Designing a minibinder for a glutaredoxin-like protein

A tyrosine on one of the target's loops offers a binder both an aromatic ring to lean against and a hydroxyl for hydrogen bonding. The target is a glutaredoxin-like protein from Unionidae, possibly a single domain of it, and the binder has 75 residues. All structures and binding effects here are computer predictions, not laboratory measurements.

Target sequence: MISLNQFRVLLAPLSFRLKTPAGLCSNDHCVRRLQLLMQMSTNSADKPLPKLFMFTKPQCGLCEEAKEVLKPYQHRFHFEEVNILLPENKEWFEKYRYEIPVFHFEGEFLMKYCVNTKVLETALKEYETFPL

Starting binder: SFEIDINKKDVKNLEDAADKIVEALRKQGYTVEVKEEEQDGELIIPLFVKRKGEDEPEKVIIKEAEDGEIRIYEL

The two are predicted to dock like this:
């Protein structure tokens, strides 16, 4: 059974990356340059880790449990907590106060309440296999 | 923080646990509404819980943990 969240993740990465021009260059040097340009990065050795944001607050037991589930994956993403109780995060408080923890992956909603490891693994693999 | 006294041997599953938790909260004078949410692959039941005289509810998540234990989280 596939949830709307899993569909959202699968559709967004695929539709954004569907058209890589194959065979644009015929020699090895030209192919390497094209691959670097299509990855939109500074170089192939420095692809940044994807960003995973967790919207949270102090004294959130469910958020702490979710972080425990994330531990085996922490080397595969840059993790940032967003405290929704801070004044600068009032928009996030209004949106997510009853939904925490909420996870955004590369700026897009991924999952809420609990870490769904299948959803997370799919998102990580899609990011990690996308050419630089 | 909520205090709930439920005998584990009387709980058959997550839904039964939630029913008993809701009943216990209502006996203590809380207004409880079960929030209908679709949560793929997760064993959770969300509740909105309001104390008498309070305008804003709290949200509670009833979850079956990986060890099979029922846990209650306040958001």
């Amino acid at each position: 059974m596939i949830s709307l969240n899993q569909f959202r993740v699968l559709l967004a990465p695929l539709s954004f990356r569907l058209k890589t021009p194959a065979g644009l260059c015929s020699n090895d040097h030209c192919v390497r340059r094209l691959q670097l340009l299509m990855q939109m990065s500074t170089n192939s050795a420095d692809k940044p880790l994807p960003k995973l944001f967790m919207f949270t607050k102090p004294q959130c037991g469910l958020c702490e449990e979710a972080k425990e589930v994330l531990k085996p994956y922490q080397h595969r993403f840059h993790f940032e907590e967003v405290n929704i109780l801070l004044p600068e995060n009032k928009e996030w408080f209004e949106k997510y106060r009853y939904e925490i923890p909420v996870f955004h992956f590369e700026g897009e909603f991924l999952m809420k309440y609990c870490v769904n490891t299948k959803v997370l693994e799919t998102a990580l693999k899609e990011y990690e296999t996308f050419p630089l | 923080s909520f205090e709930i006294d439920i005998n584990k041997k009387d709980v058959k599953n997550l839904e039964d646990a939630a029913d008993k938790i809701v009943e216990a909260l209502r006996k203590q004078g809380y207004t409880v509404e079960v929030k209908e949410e679709e949560q793929d692959g997760e064993l959770i039941i969300p509740l909105f819980v309001k104390r008498k005289g309070e305008d804003e509810p709290e949200k509670v998540i009833i979850k079956e943990a990986e060890d099979g234990e029922i846990r209650i989280y306040e958001l």

That tyrosine is the target's Tyr113, and the starting binder meets it with Glu37, Gln39, Ile44, Lys59, Ile61 and Leu75. The site also includes the target's loop residues Arg97, Tyr98 and Glu99 and its helical residues Gly61, Leu62 and Glu65. Every edit is to the binder, and each candidate is built from, and compared with, the best design so far.

Is predicted binding weaker or stronger with glutamine 39 to histidine and alanine 65 to tyrosine? Stronger, and both edits carry forward. Loop residue 39 gives up its contact with the target's Tyr113. On the third strand, where alanine made no lasting contact, the binder's Tyr65 lies against the target's Glu65 and hydrogen-bonds to it. That plausibly explains the gain, though this pair cannot separate the edits.

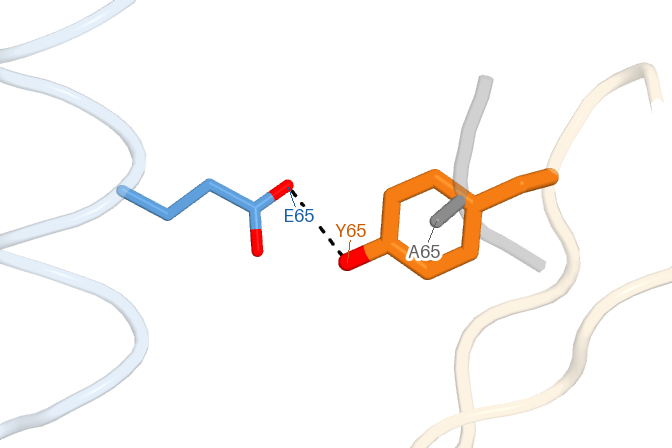
Alanine 65 to tyrosine beside the target's Glu65, with the old side chain gray, the new one orange and target residues blue. Only one of the repeated predictions is pictured each time, with dashes for its possible hydrogen bonds; some don't hold up in repeat predictions, and the text doesn't count them.

Does the candidate with proline 57 to tryptophan and leucine 75 to aspartate lose predicted affinity? Yes, heavily, and it cannot be placed reliably on the target. Loop residue Pro57 had contacted the target's Tyr98, while terminal Leu75 rested on the target's Leu62 and Tyr113. Added bulk at the first position or charge at the second could be responsible.

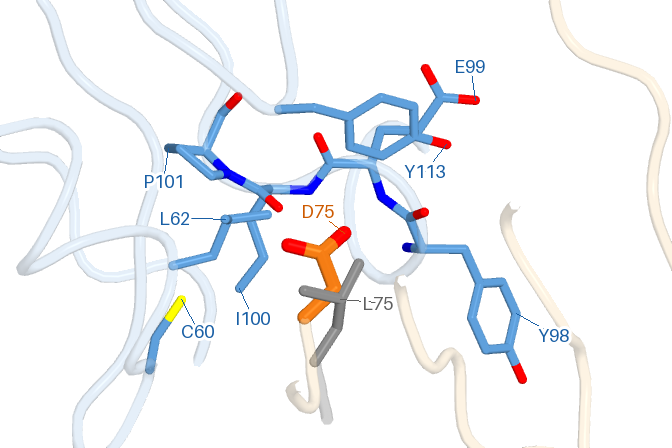
Leucine 75 to aspartate, overlaid on the earlier pose, near the target's Leu62, Tyr98, Glu99 and Tyr113.

Would aspartate 40 to glutamine with tyrosine 73 to tryptophan be an upgrade? Yes, a predicted upgrade, and both are kept. Loop residue 40 has no lasting contact either way. On the fourth strand, Trp73 loses the tyrosine's hydrogen bond to the target's Glu65 but lies across its Gly61, Leu62 and Glu65. A broader ring may suit the flat spot a glycine leaves, although removing the aspartate's charge could also help.

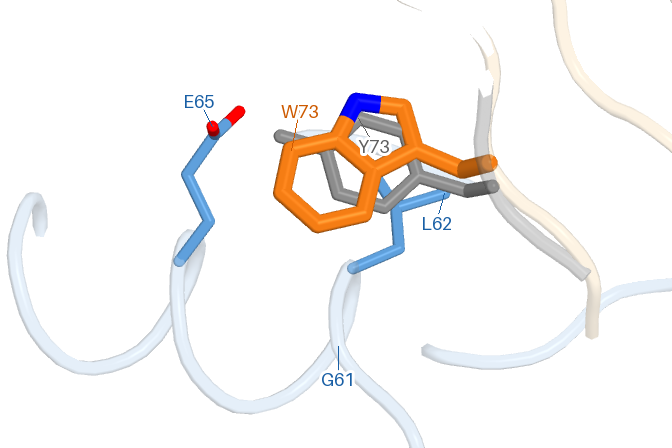
Tyrosine 73 to tryptophan, with the target's Gly61, Leu62 and Glu65.

Do glutamine 40 to methionine and proline 46 to threonine bring stronger binding? No, predicted binding weakens sharply, and no dependable pose emerges. Gln40 had no persistent contact, and Pro46, on the second strand, only grazed the target's Tyr113. Those contacts do not explain so large a drop.

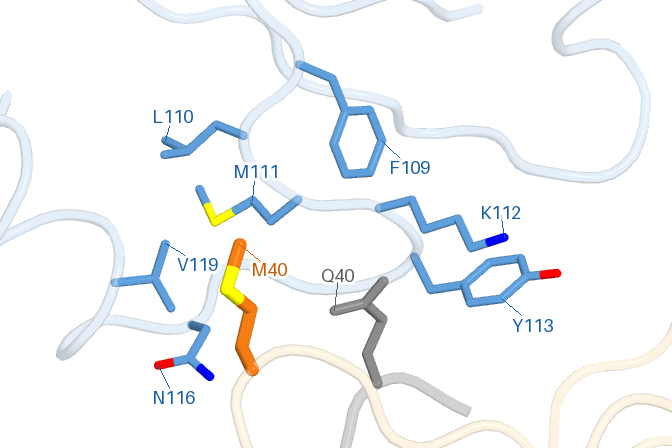
Glutamine 40 to methionine, overlaid on the earlier pose, near the target's Leu110, Met111, Asn116 and Val119.

What is the expected outcome of glutamate 38 to asparagine? Probably unchanged binding, so it is not adopted. The loop glutamate only brushed the target's Lys112, and asparagine makes no lasting contact, suggesting that this charge contributes little.

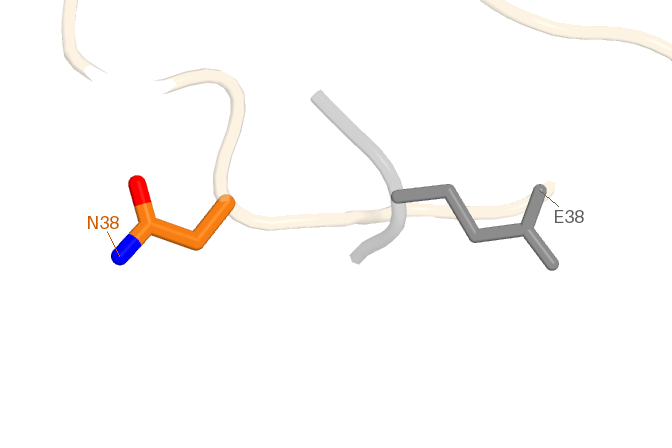
Glutamate 38 to asparagine, with no target residue near enough to draw.

How do tyrosine 65 to arginine and leucine 75 to glutamate affect binding strength? Predicted strength falls steeply, leaving the binder's position uncertain. The binder loses both the ring against the target's Glu65 and the leucine against its Leu62 and Tyr113. An acid at 75 again accompanies a large loss, but again with a second edit.

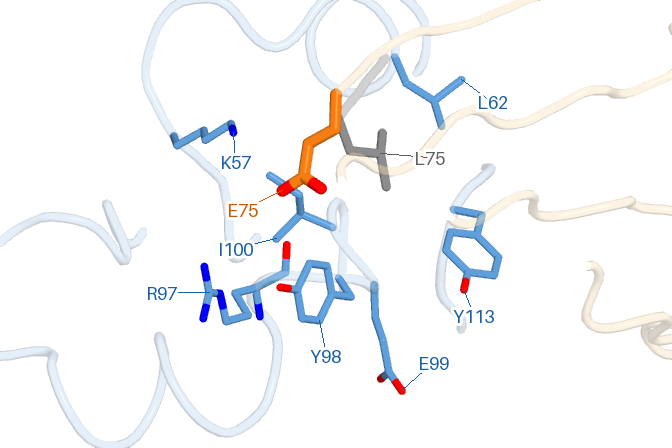
Leucine 75 to glutamate, overlaid on the earlier pose, near the target's Lys57, Leu62, Glu99 and Tyr113.

Weaker or stronger: the binder with tyrosine 65 to asparagine? Much weaker, by prediction. Asparagine keeps neither the hydrogen bond nor the close fit with the target's Glu65, and the binder shifts, pulling Pro57 off the target's Tyr98. This lone edit shows that the tyrosine matters, probably for its reach and broad ring.

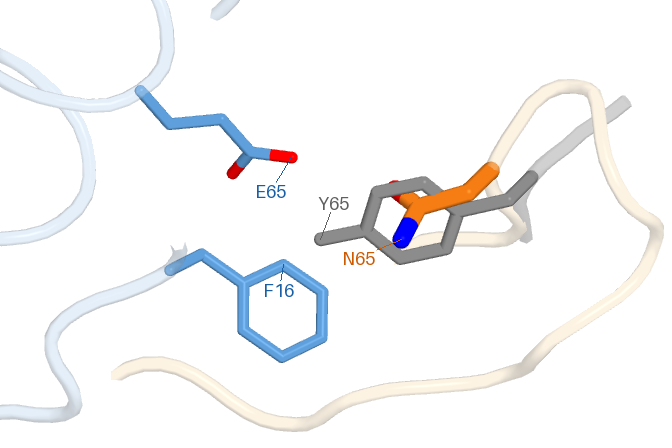
Tyrosine 65 to asparagine, with the target's Phe16 and Glu65.

Is affinity lost with glutamate 38 to phenylalanine and lysine 63 to tyrosine? No, predicted affinity is preserved, though neither edit is kept. Phe38 finds no lasting partner. On the third strand, Tyr63 still touches the target's Cys114 but lacks the lysine's salt bridge to its Glu65. The binder shifts, and new hydrogen bonds from His39 to the target's Lys112 backbone and from Gln40 to its Asn116 may compensate.

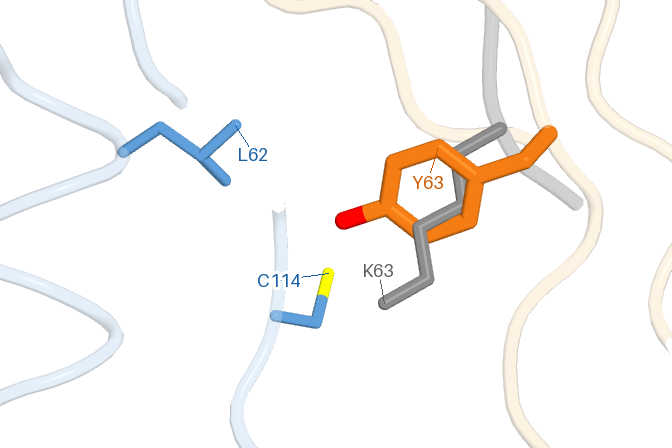
Lysine 63 to tyrosine, with the target's Leu62 and Cys114.

Suppose glutamate 38 to aspartate and arginine 71 to leucine are swapped in: is that an upgrade? No, a predicted downgrade. Asp38 loses a faint contact with the target's Lys112. Arg71, on the fourth strand, was just within reach of the target's Glu65, whereas leucine grazes its Arg8 in a shifted pose. Since position 38 tolerates other edits, the lost positive charge is the likelier cause.

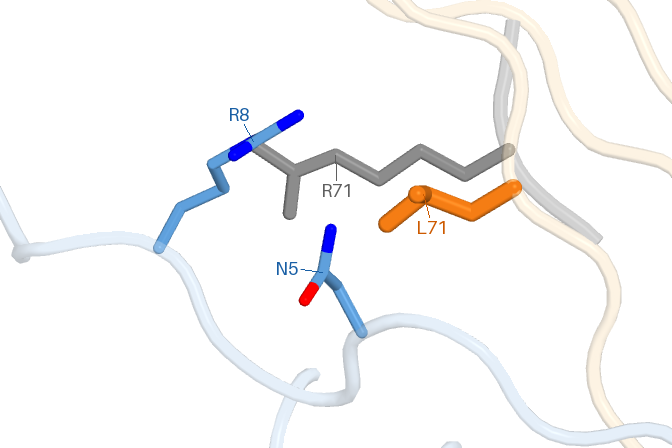
Arginine 71 to leucine, with the target's Asn5 and Arg8.

Do glutamate 56 to methionine and isoleucine 61 to glutamate strengthen binding? No, modelled binding is far weaker, with no trustworthy pose. Loop residue Glu56 had formed a salt bridge with the target's Arg97, and third-strand Ile61 sat against its Leu62 and Tyr113. Losing the bridge or putting charge into that oily patch could each be costly.

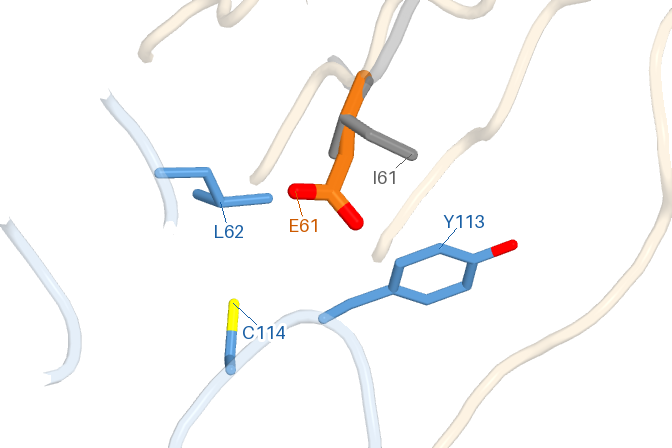
Isoleucine 61 to glutamate, overlaid on the earlier pose, with the target's Leu62, Tyr113 and Cys114.

What should we expect from lysine 59 to valine with lysine 63 to tryptophan? Probably diminished binding. Val59, on the third strand, still touches the target's Tyr98 but loses hydrogen bonds to that residue's backbone and to the target's Tyr113. Trp63 trades a salt bridge for contact across the target's Leu62, Glu65 and Cys114. The pose shifts, and neither edit can be singled out.

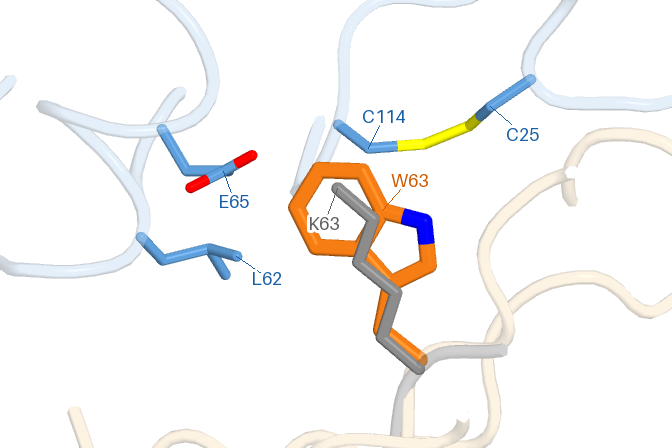
Lysine 63 to tryptophan, with the target's Cys25, Leu62, Glu65 and Cys114.

What impact does lysine 59 to alanine have? Predicted binding strength increases, and the edit carries forward. Alanine drops the same hydrogen bonds as valine and still touches the target's Tyr98. The binder resettles, and its Lys35 gains a salt bridge to the target's Glu99 and a hydrogen bond to its Tyr113. The small side chain may make room for this arrangement, and the lost bonds alone seem not to explain the previous candidate's decline.

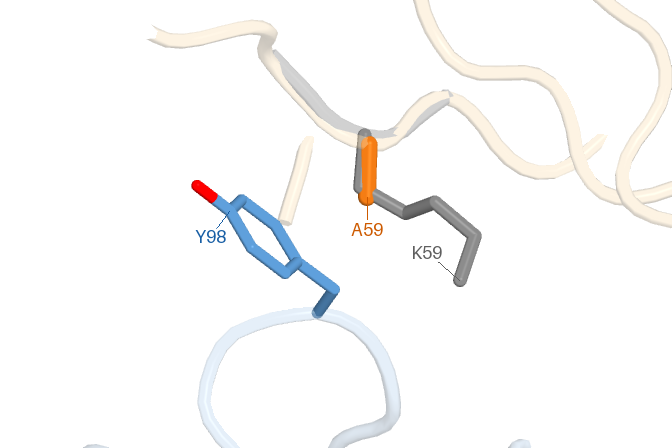
Lysine 59 to alanine, with the target's Tyr98.

Weaker or stronger with glutamate 42 to methionine and aspartate 67 to asparagine? Neither, in the prediction, so the best design so far stands. Loop residue 42 exchanges a hydrogen bond to the target's Asn116 for nonpolar contact with it, apparently an even trade as the pose shifts. Loop residue 67 has no lasting contact in either form.

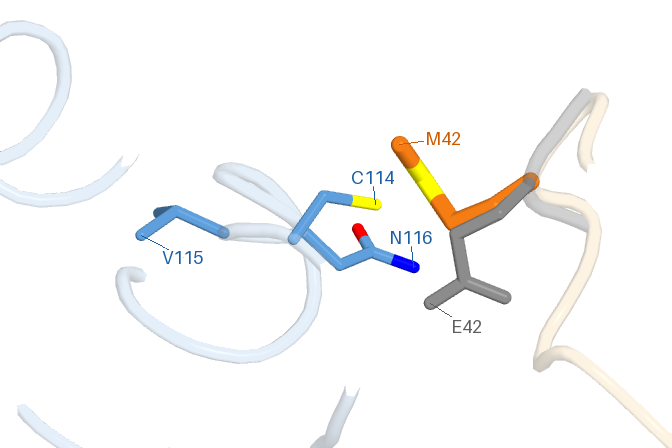
Glutamate 42 to methionine, with the target's Cys114, Val115 and Asn116.

Does the candidate with glutamate 36 to arginine and isoleucine 62 to valine lose affinity? No, computed affinity holds, and the pair is set aside. Neither the loop position nor the strand position engages the target before or after. A shift that eases the binder's Glu37 off the ring of the target's Tyr113 has little apparent cost.

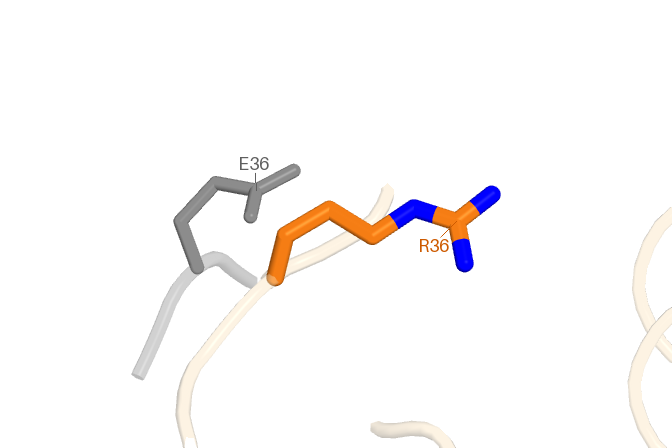
Glutamate 36 to arginine, with no target residue near enough to draw.

Would glutamate 42 to methionine with lysine 52 to proline be an upgrade? No, the prediction is more of a wash, and neither is retained. Met42 again leans on the target's Asn116, and loop residue 52 stays out of contact. In the shifted pose, the binder's Lys35 loses its bridge to the target's Glu99 but also escapes the like charge of its Lys112, changes that may offset each other.

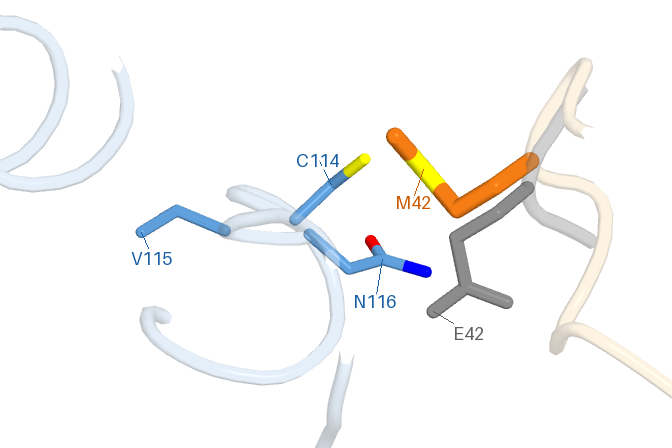
Glutamate 42 to methionine, with the target's Cys114, Val115 and Asn116.

Do glutamate 42 to leucine and tyrosine 65 to lysine give stronger binding? No, predicted binding weakens greatly. Leu42 rests against the target's Asn116 much as methionine did, while Lys65 hardly reaches the target's Glu65 and the pose shifts. Losing the tyrosine is the likelier cause, and opposite charge appears to be no substitute for its ring.

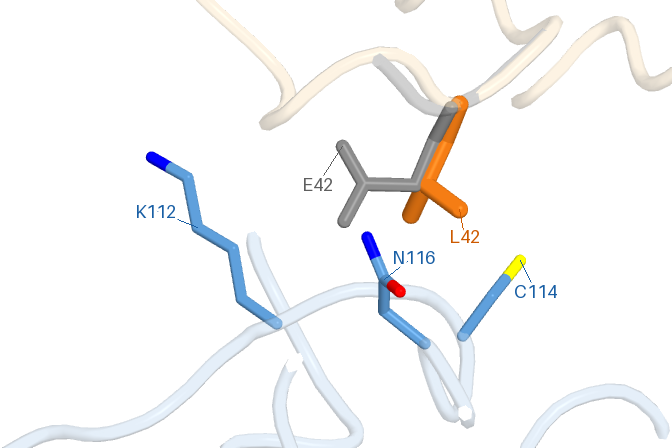
Glutamate 42 to leucine, with the target's Lys112, Cys114 and Asn116.

What is the expected outcome of glutamate 3 to proline with lysine 8 to alanine? Probably unchanged binding, and neither is adopted. Both lie in loops near the binder's N-terminus, with no sustained target contact before or after.

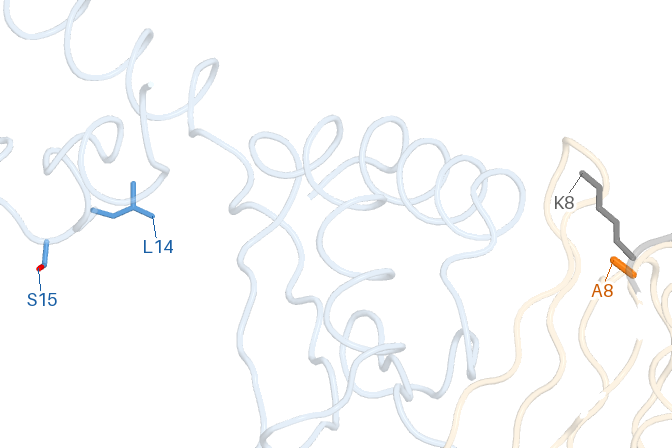
Lysine 8 to alanine, with the target's Leu14 and Ser15.

The best design overall carries His39, Gln40, Ala59, Tyr65 and Trp73. It is predicted to bind far better than the starting binder, and its interface is modelled with confidence.

Final binder: SFEIDINKKDVKNLEDAADKIVEALRKQGYTVEVKEEEHQGELIIPLFVKRKGEDEPEAVIIKEYEDGEIRIWEL

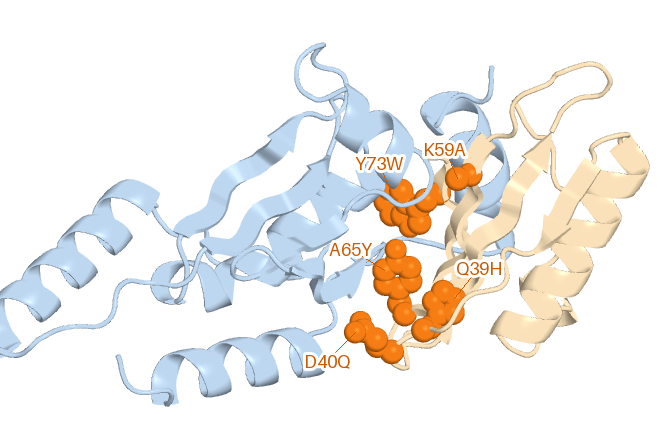
The final complex, with the target pale blue, the binder pale orange and side chains that differ from the start as orange spheres.

The predictions favor a nonpolar center, with the binder's Ile61 and Leu75 against the target's Leu62 and Tyr113, and Ile44 and Pro46 also meeting that tyrosine. At the target's helix they favor aromatic rings: the binder's Tyr65 against Glu65, and its Trp73 over Gly61 and Leu62. Beside the target's Tyr98, a small alanine at binder position 59 does better than lysine, alongside Phe48 and Pro57.

Salt bridges ring this center, joining the binder's Lys35, Glu37, Glu56 and Lys63 to the target's Glu99, Lys112, Arg97 and Glu65, respectively. Binder positions 38 and 42 appear tolerant. The clearest thing to avoid is replacing the binder's Tyr65 with a small polar or positively charged residue. Acids at 61 or 75 and the loss of Pro46, Glu56, Pro57 or Arg71 also look unfavorable, though that evidence comes only from paired edits.